User: Which surface of the sulfurtransferase TusD does this 69-residue minibinder cover?

Target: MSALKYCLLVTGPAYGTQQASSAYQFAQAVVGAGHHLVSIFFYREGVLNANQLTAPASDEFDLVRAWQQLAAEQAVTLNVCVAAALRRGITDQHEAEQLNLAAANLQPGFTLSGLGALAEATLTCDRMVQF

Starting binder: NKYLKGFSEERIKSIFSELGDEDDIKEFIAMALELANPEQRRRLIAIFARILKDDYPDVYEYFKKKYLN

Modelled complex:
Amino acid sequence: MSALKYCLLVTGPAYGTQQASSAYQFAQAVVGAGHHLVSIFFYREGVLNANQLTAPASDEFDLVRAWQQLAAEQAVTLNVCVAAALRRGITDQHEAEQLNLAAANLQPGFTLSGLGALAEATLTCDRMVQF
Amino acid sequence: NKYLKGFSEERIKSIFSELGDEDDIKEFIAMALELANPEQRRRLIAIFARILKDDYPDVYEYFKKKYLN
Repeated sequence: MSALKYCLLVTGPAYGTQQASSAYQFAQAVVGAGHHLVSIFFYREGVLNANQLTAPASDEFDLVRAWQQLAAEQAVTLNVCVAAALRRGITDQHEAEQLNLAAANLQPGFTLSGLGALAEATLTCDRMVQF
Repeated sequence: NKYLKGFSEERIKSIFSELGDEDDIKEFIAMALELANPEQRRRLIAIFARILKDDYPDVYEYFKKKYLN
């Protein structure tokens, strides 16, 4: 059975809907089936999955850190739309310094990226699934 | 869709619906066309033109000037 290249587009926030948790479950299933999860593009409210300052209750699944662990363990690229992130108060150190912002809060394991990353994924992956 | 693995008019429509913002749609188009080989570029232009004409008329006018002339 041939391995397929998967890319995901996530538009729902880490909490408040089931979009991102469903995407995470799907990501684990793709990896478990022996396929290649190449990248995930976080867009619109999905950029909130990369907010380091997210502090779930002790009985809630810590989805933000789960994404970080997935990226570290499976070499999945976690692309966060830079414009959507900055508009929603999520930034890395570089952008914070360039824009003279007070702090950076991008969770380790995520990268700010442009829509070029989404375009590349769209053209090169075998399967693209949206959440 | 032999030339565009995992790529279809329906998938592009779905992506445009999620983007929604005309500037983001324009950026996606520009990046996709830059990454495409000549055969993919021709097919993408046809797909984009069809979707934009139906659903994003202001972006379609921009698209015509930039890519169809």

Reply: Mainly a largely hydrophobic helical stretch, target L115 to L123, plus target Y43, R44, M128 and Q130. Binder F7, I15, L19, F28, M31, L35 and L44 lie against that stretch, while binder S14, E18, L19 and D24 supply hydrogen bonds. Every structure here, and every change in binding, is computed rather than measured.

User: Would the K5Y, G6V, E18S, L19Y variant bind more weakly than the starting binder, or more strongly?

Reply: Much more weakly, most likely. Binder E18 and L19, in helix 1, make backbone hydrogen bonds to target R44 and Y43, but the variant has no reliable placement to compare. The starting binder stays the parent sequence, the best so far and the basis for further mutations.

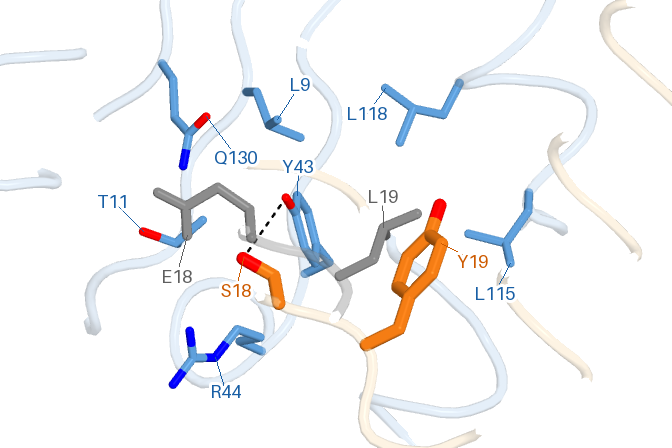
E18S and L19Y near target Y43, R44 and L115, with old side chains gray, new ones orange and target residues blue. Each close-up shows one of several predicted models, with close polar atoms joined by dashes; the text follows the consensus of the predictions, so the two can differ.

User: I only have budget for improvements. Does K5L, R11Y, L19W, A32W qualify?

Reply: It doesn't; predicted binding drops sharply. Binder R11 normally rests on target M128, and A32 grazes target A119 and L123. Bulky rings may crowd the interface, though no dependable complex emerges to show it.

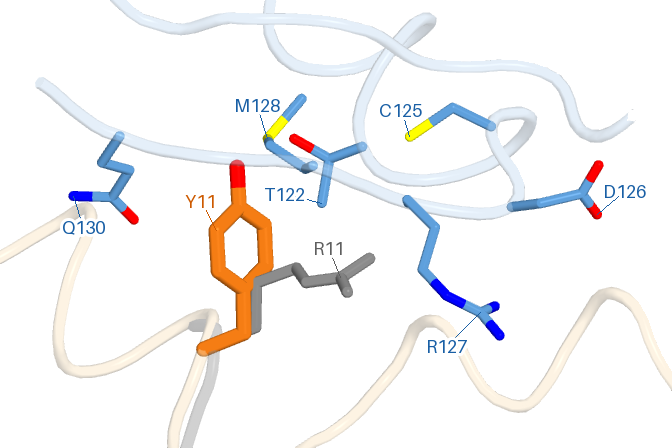
R11Y near target D126 and M128, with the variant overlaid on the parent's pose.

User: Does S14D, I15F, A32L, L35F reduce affinity?

Reply: Yes, predicted affinity falls greatly. L32 fits against target A119, T122 and L123, but D14 loses the hydrogen bond to target Q130, F15 leaves target T122 for L9, and F35 trades target A119 for G116. Larger side chains may lift their neighbours off the target helix.

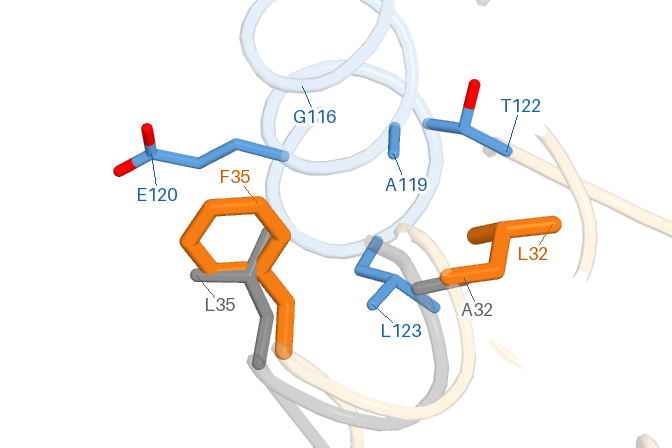
L35F and A32L beside target G116, A119, E120 and L123.

User: Does the G6N, S14H, E27W variant hold on more tightly?

Reply: Seemingly not; its modelled grip loosens considerably. N6 gains a hydrogen bond to the target C125 backbone, H14 still bonds to target Q130, and W27 stays on target L115. Binder L44 leaves target L123, but the contacts hardly explain so large a drop.

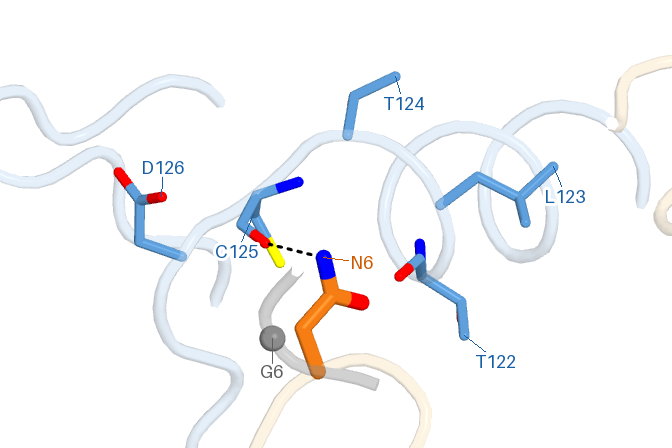
G6N beside target C125 and D126.

User: What's the likely effect of F7I, L19V, F28M?

Reply: A large predicted loss in binding. I7 and M28 both lose target T122, and V19 loses target L115 and the backbone bond to target Y43. All remain hydrophobic, suggesting that size and shape matter too.

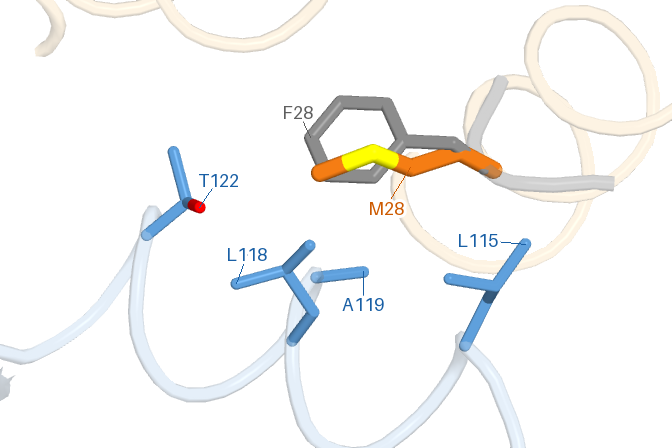
F28M facing target L118, A119 and T122.

User: Is binding preserved in the L4Y, S14K, L19I, L44D variant?

Reply: No, it's predicted to be much reduced, with no trustworthy bound arrangement. Binder L44, in helix 3, normally meets target L123, a poor neighbour for charged aspartate, though any of these mutations could contribute.

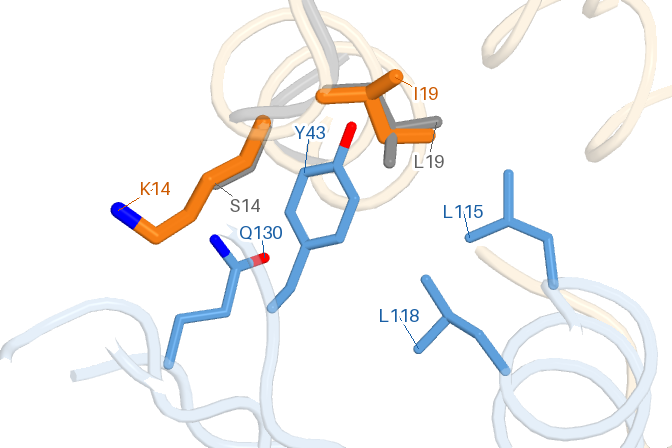
L19I and S14K near target Y43 and Q130, superimposed on the parent's pose.

User: Would I15Q, E18D, E27K, A32M bind more weakly than the parent sequence, or more strongly?

Reply: Far more weakly, by prediction. Binder I15 and E27 originally touch target T122 and L115, respectively. Polar glutamine may suit the isoleucine's site poorly, but the variant's position is too uncertain to tell.

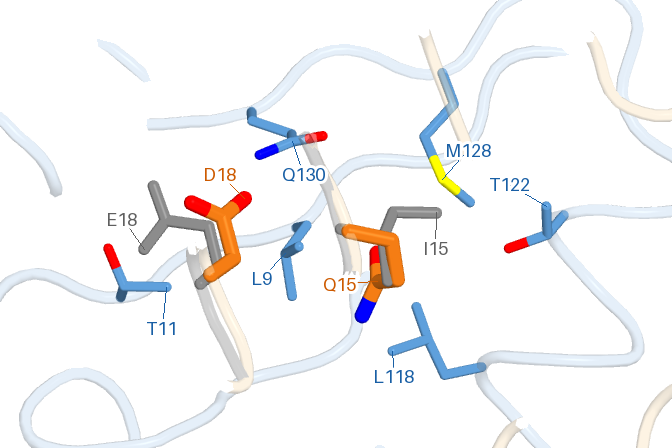
E18D and I15Q near target T122 and Q130, overlaid on the parent's pose.

User: Does F7W, S14N, L19Y earn a place in my budget?

Reply: It doesn't; computed binding falls steeply. These helix 1 positions normally reach target L123, Q130 and Y43, respectively. The variant finds no convincing fit, leaving the cause unclear.

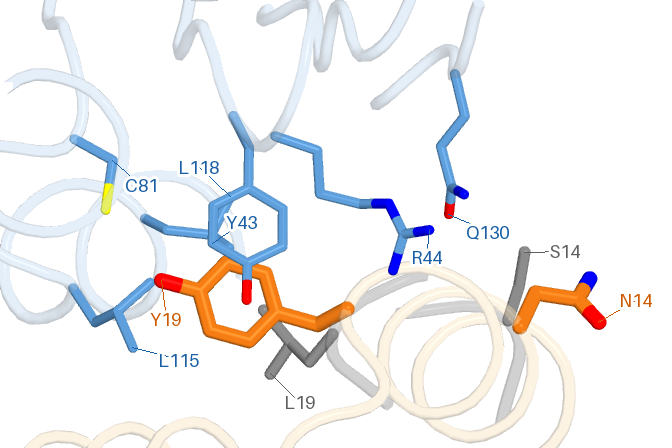
L19Y and S14N near target Y43 and Q130, placed on the parent's pose.

User: Does R11N, L19Y, F28M lower affinity?

Reply: Yes, a large reduction is expected. The binder shifts: Y19 reaches target C81 and A83, and M28 moves from target L118, A119 and T122 to L115. Binder S14 and D24 lose their hydrogen bonds, and the new packing apparently fails to compensate.

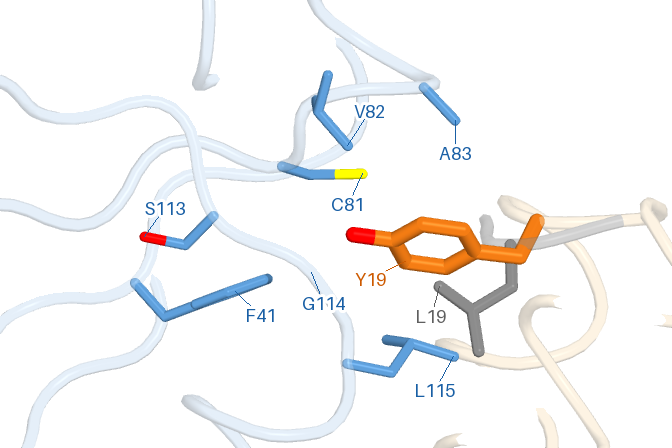
L19Y near target C81, A83 and L115, with the old binder overlaid on the new pose.

User: Does K5I, E27D, F28W, L44M grip the target more tightly?

Reply: Seemingly not; the predicted hold is much looser. W28 and M44 keep their partners, and I5 gains target R127. The shorter D27 loses target L115, which may matter, although its effect isn't isolated.

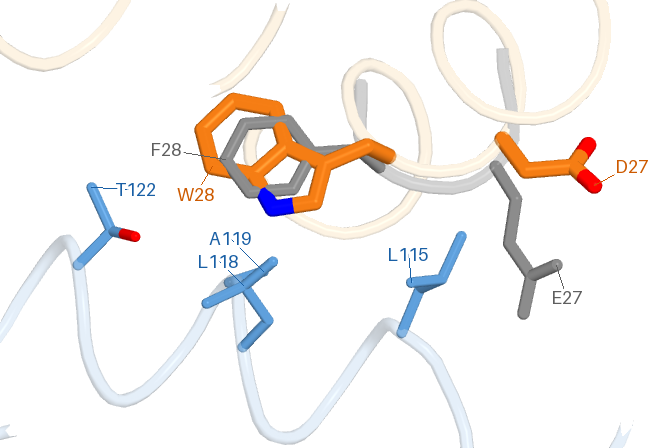
F28W and E27D beside target L115, L118, A119 and T122.

User: What should I expect from K5R, F7W, E18D, E27R?

Reply: Likely a loss in computed binding. W7 gives up target T122 and L123, R27 only brushes target L115, and D18 exchanges target R44 for T11 and Q130. Less packing along the target helix is a plausible cause.

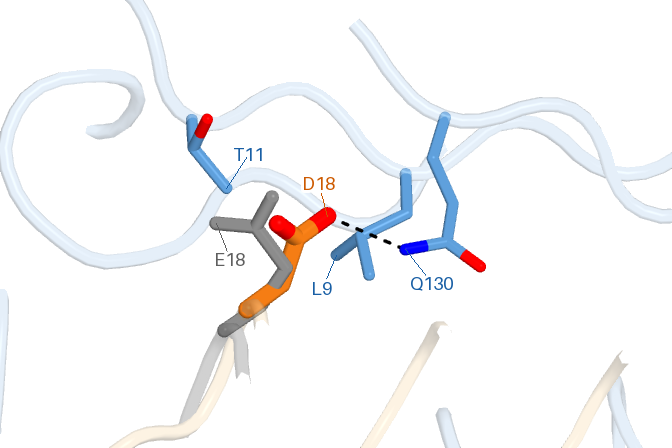
E18D near target L9, T11 and Q130.

User: Does binding hold up in S14Y, E18S, L19Y, L44V?

Reply: No, it's greatly reduced in the prediction. S18 hydrogen-bonds to target Q130 in place of binder S14, but the shorter V44 scarcely reaches target L123. Binder I15 and L35 also lose target T122 and A119, so new hydrogen bonds may not repay lost packing.

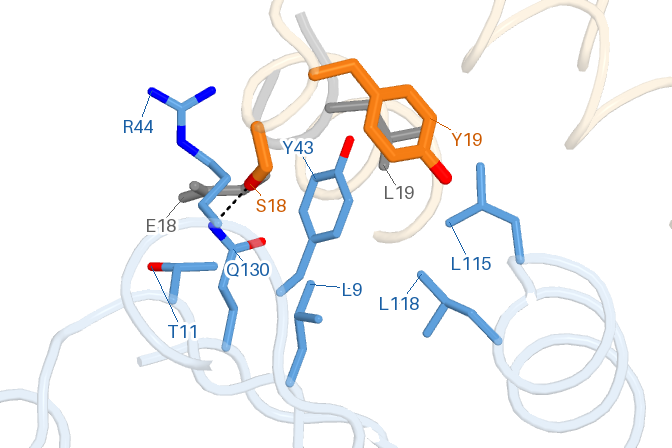
E18S and L19Y beside target Y43, R44, L115 and Q130.

User: Would R11K, E18P, D24E be weaker or stronger?

Reply: Much weaker, the prediction suggests. The binder moves, K11 only skims target M128, P18 loses target R44, and E24 loses the hydrogen bond to target Y43. Proline lacks a backbone amide hydrogen and may distort helix 1.

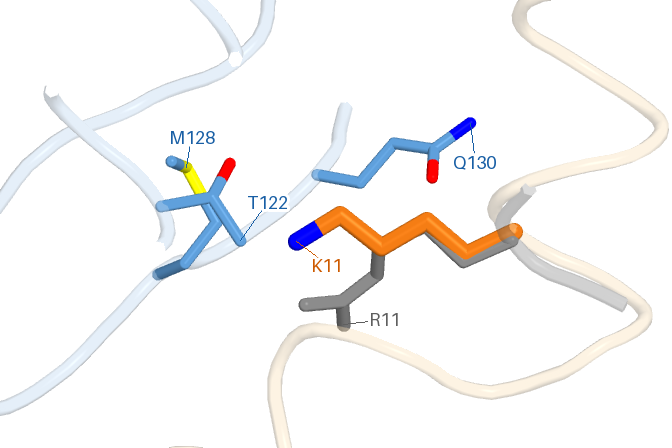
R11K near target T122, M128 and Q130, with the old binder superimposed on the new pose.

User: Is E18I, E27D, F28M, A32D worth my budget?

Reply: It isn't; expected binding goes far down, and no clear binding mode appears. Losing the F28 ring and putting a charge near target A119 and L123 could both disturb hydrophobic packing.

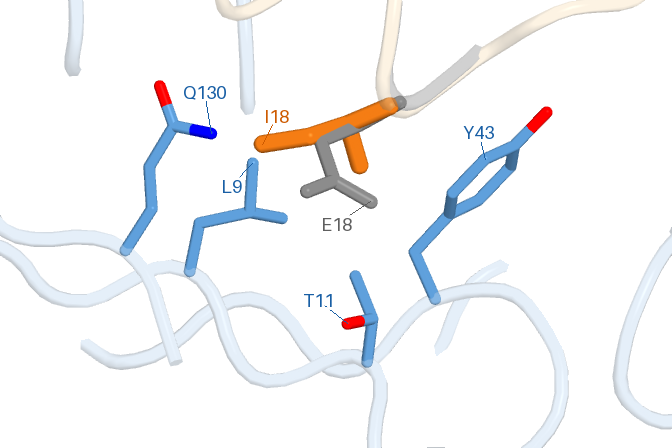
E18I near target L9, T11 and Q130, overlaid on the parent's pose.

User: Does E18A, A46K, Y62W reduce affinity?

Reply: No, it raises predicted affinity, and this becomes the parent sequence. A18 keeps the backbone bond to target R44, which needs no glutamate side chain. K46 and W62, in helices 3 and 4, make no lasting target contact, and binder F7 loses target T122. Alanine may stabilize helix 1, but the contacts don't explain the gain.

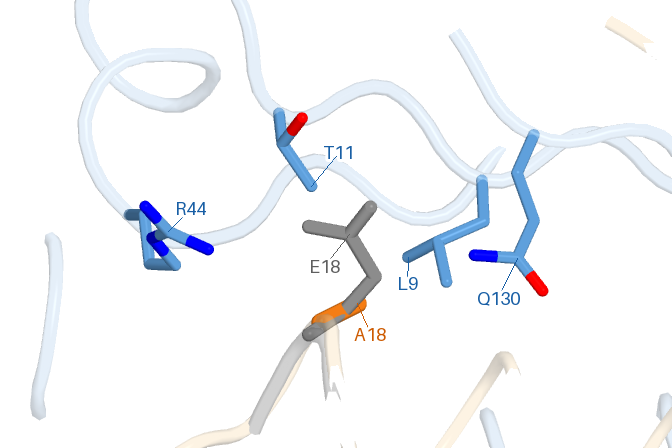
E18A near target T11, R44 and Q130.

User: Does adding L4F, E27D, L35Y, L44W tighten the hold?

Reply: Seemingly not; the modelled grip weakens greatly. F4 and binder K2 gain backbone bonds to target M128 and Q130, and W44 meets target L123. However, D27 nearly loses target L115 and Y35 leaves target A119, perhaps outweighing those additions.

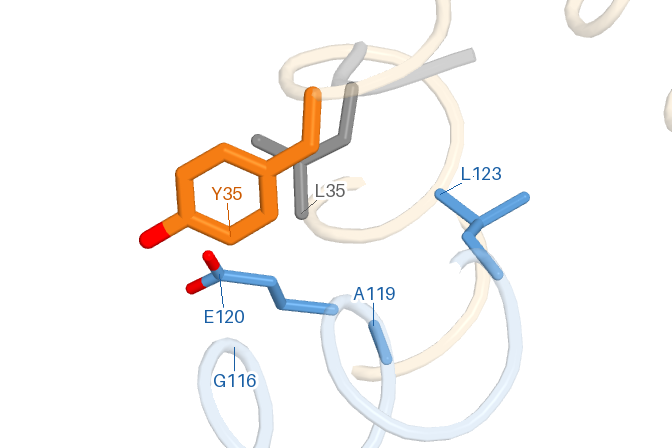
L35Y beside target G116, A119 and E120.

User: What's the likely effect of F7Y, L19D, A32V, L44H?

Reply: A large loss in predicted binding. D19 forms salt bridges with target R87 and R88 but abandons target Y43, as does binder D24. Y7 loses target L123, and binder I15 loses target T122 and M128. Charge pairing apparently cannot make up the difference.

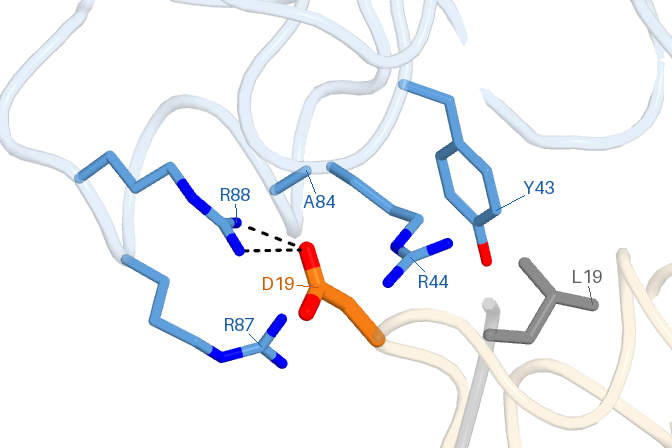
L19D near target Y43, R87 and R88, with the old binder overlaid on the new pose.

User: Is binding preserved in F7K, S8R, F16L, M31Q?

Reply: Preserved and improved, by prediction, so these mutations carry forward. Q31 keeps methionine's contact with target G116, K7 leaves target L123, and R8 and L16 have no steady partner. Binder R11 gains a hydrogen bond to the target D126 backbone, and the binder L19 backbone gains one to target R44. Those may help, but no single mutation can take the credit.

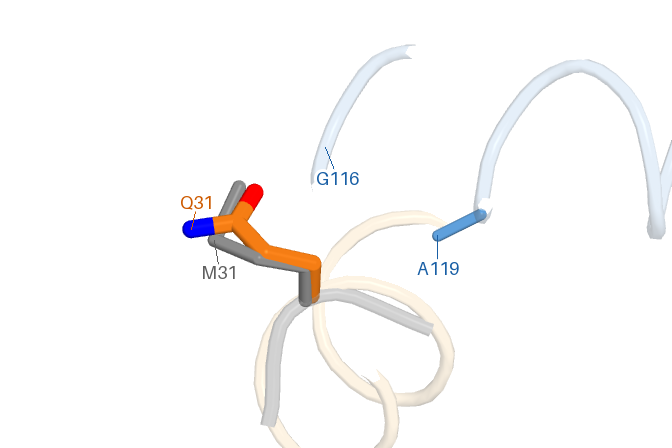
M31Q beside target G116 and A119.

User: Which design comes out best overall?

Reply: The one carrying F7K, S8R, F16L, E18A, M31Q, A46K and Y62W. It is predicted to bind better than the start, with a confidently modelled interface.

Final binder: NKYLKGKREERIKSILSALGDEDDIKEFIAQALELANPEQRRRLIKIFARILKDDYPDVYEWFKKKYLN

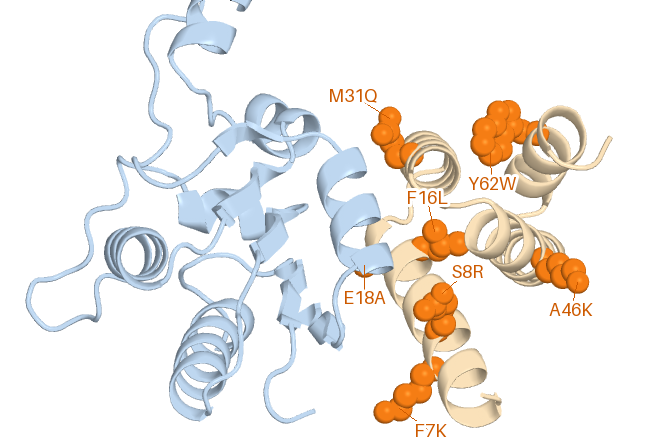
The whole final complex, with the target pale blue, the binder pale orange and side chains that differ from the start as orange spheres.

User: What does this target want from a binder?

Reply: The predictions favor well-fitted hydrophobic side chains along the target helix: binder I15 on target T122, F28 on target L118, A119 and T122, L35 on target A119 and E120, and L44 on target L123. They also favor binder L19 against target Y43, and E27 long enough to reach target L115.

Around that core, they favor polar side chains that hydrogen-bond: binder R11 to the target T122 and D126 backbone, S14 to target Q130, and D24 to target Y43. Binder positions 7, 18 and 31 can accept lysine, alanine and glutamine, respectively.

They disfavor replacing binder S14, L19, F28 or L44, enlarging A32, putting rings at position 35, or trading helix packing for new polar contacts. Because every variant combines mutations, these preferences for individual positions remain inferences.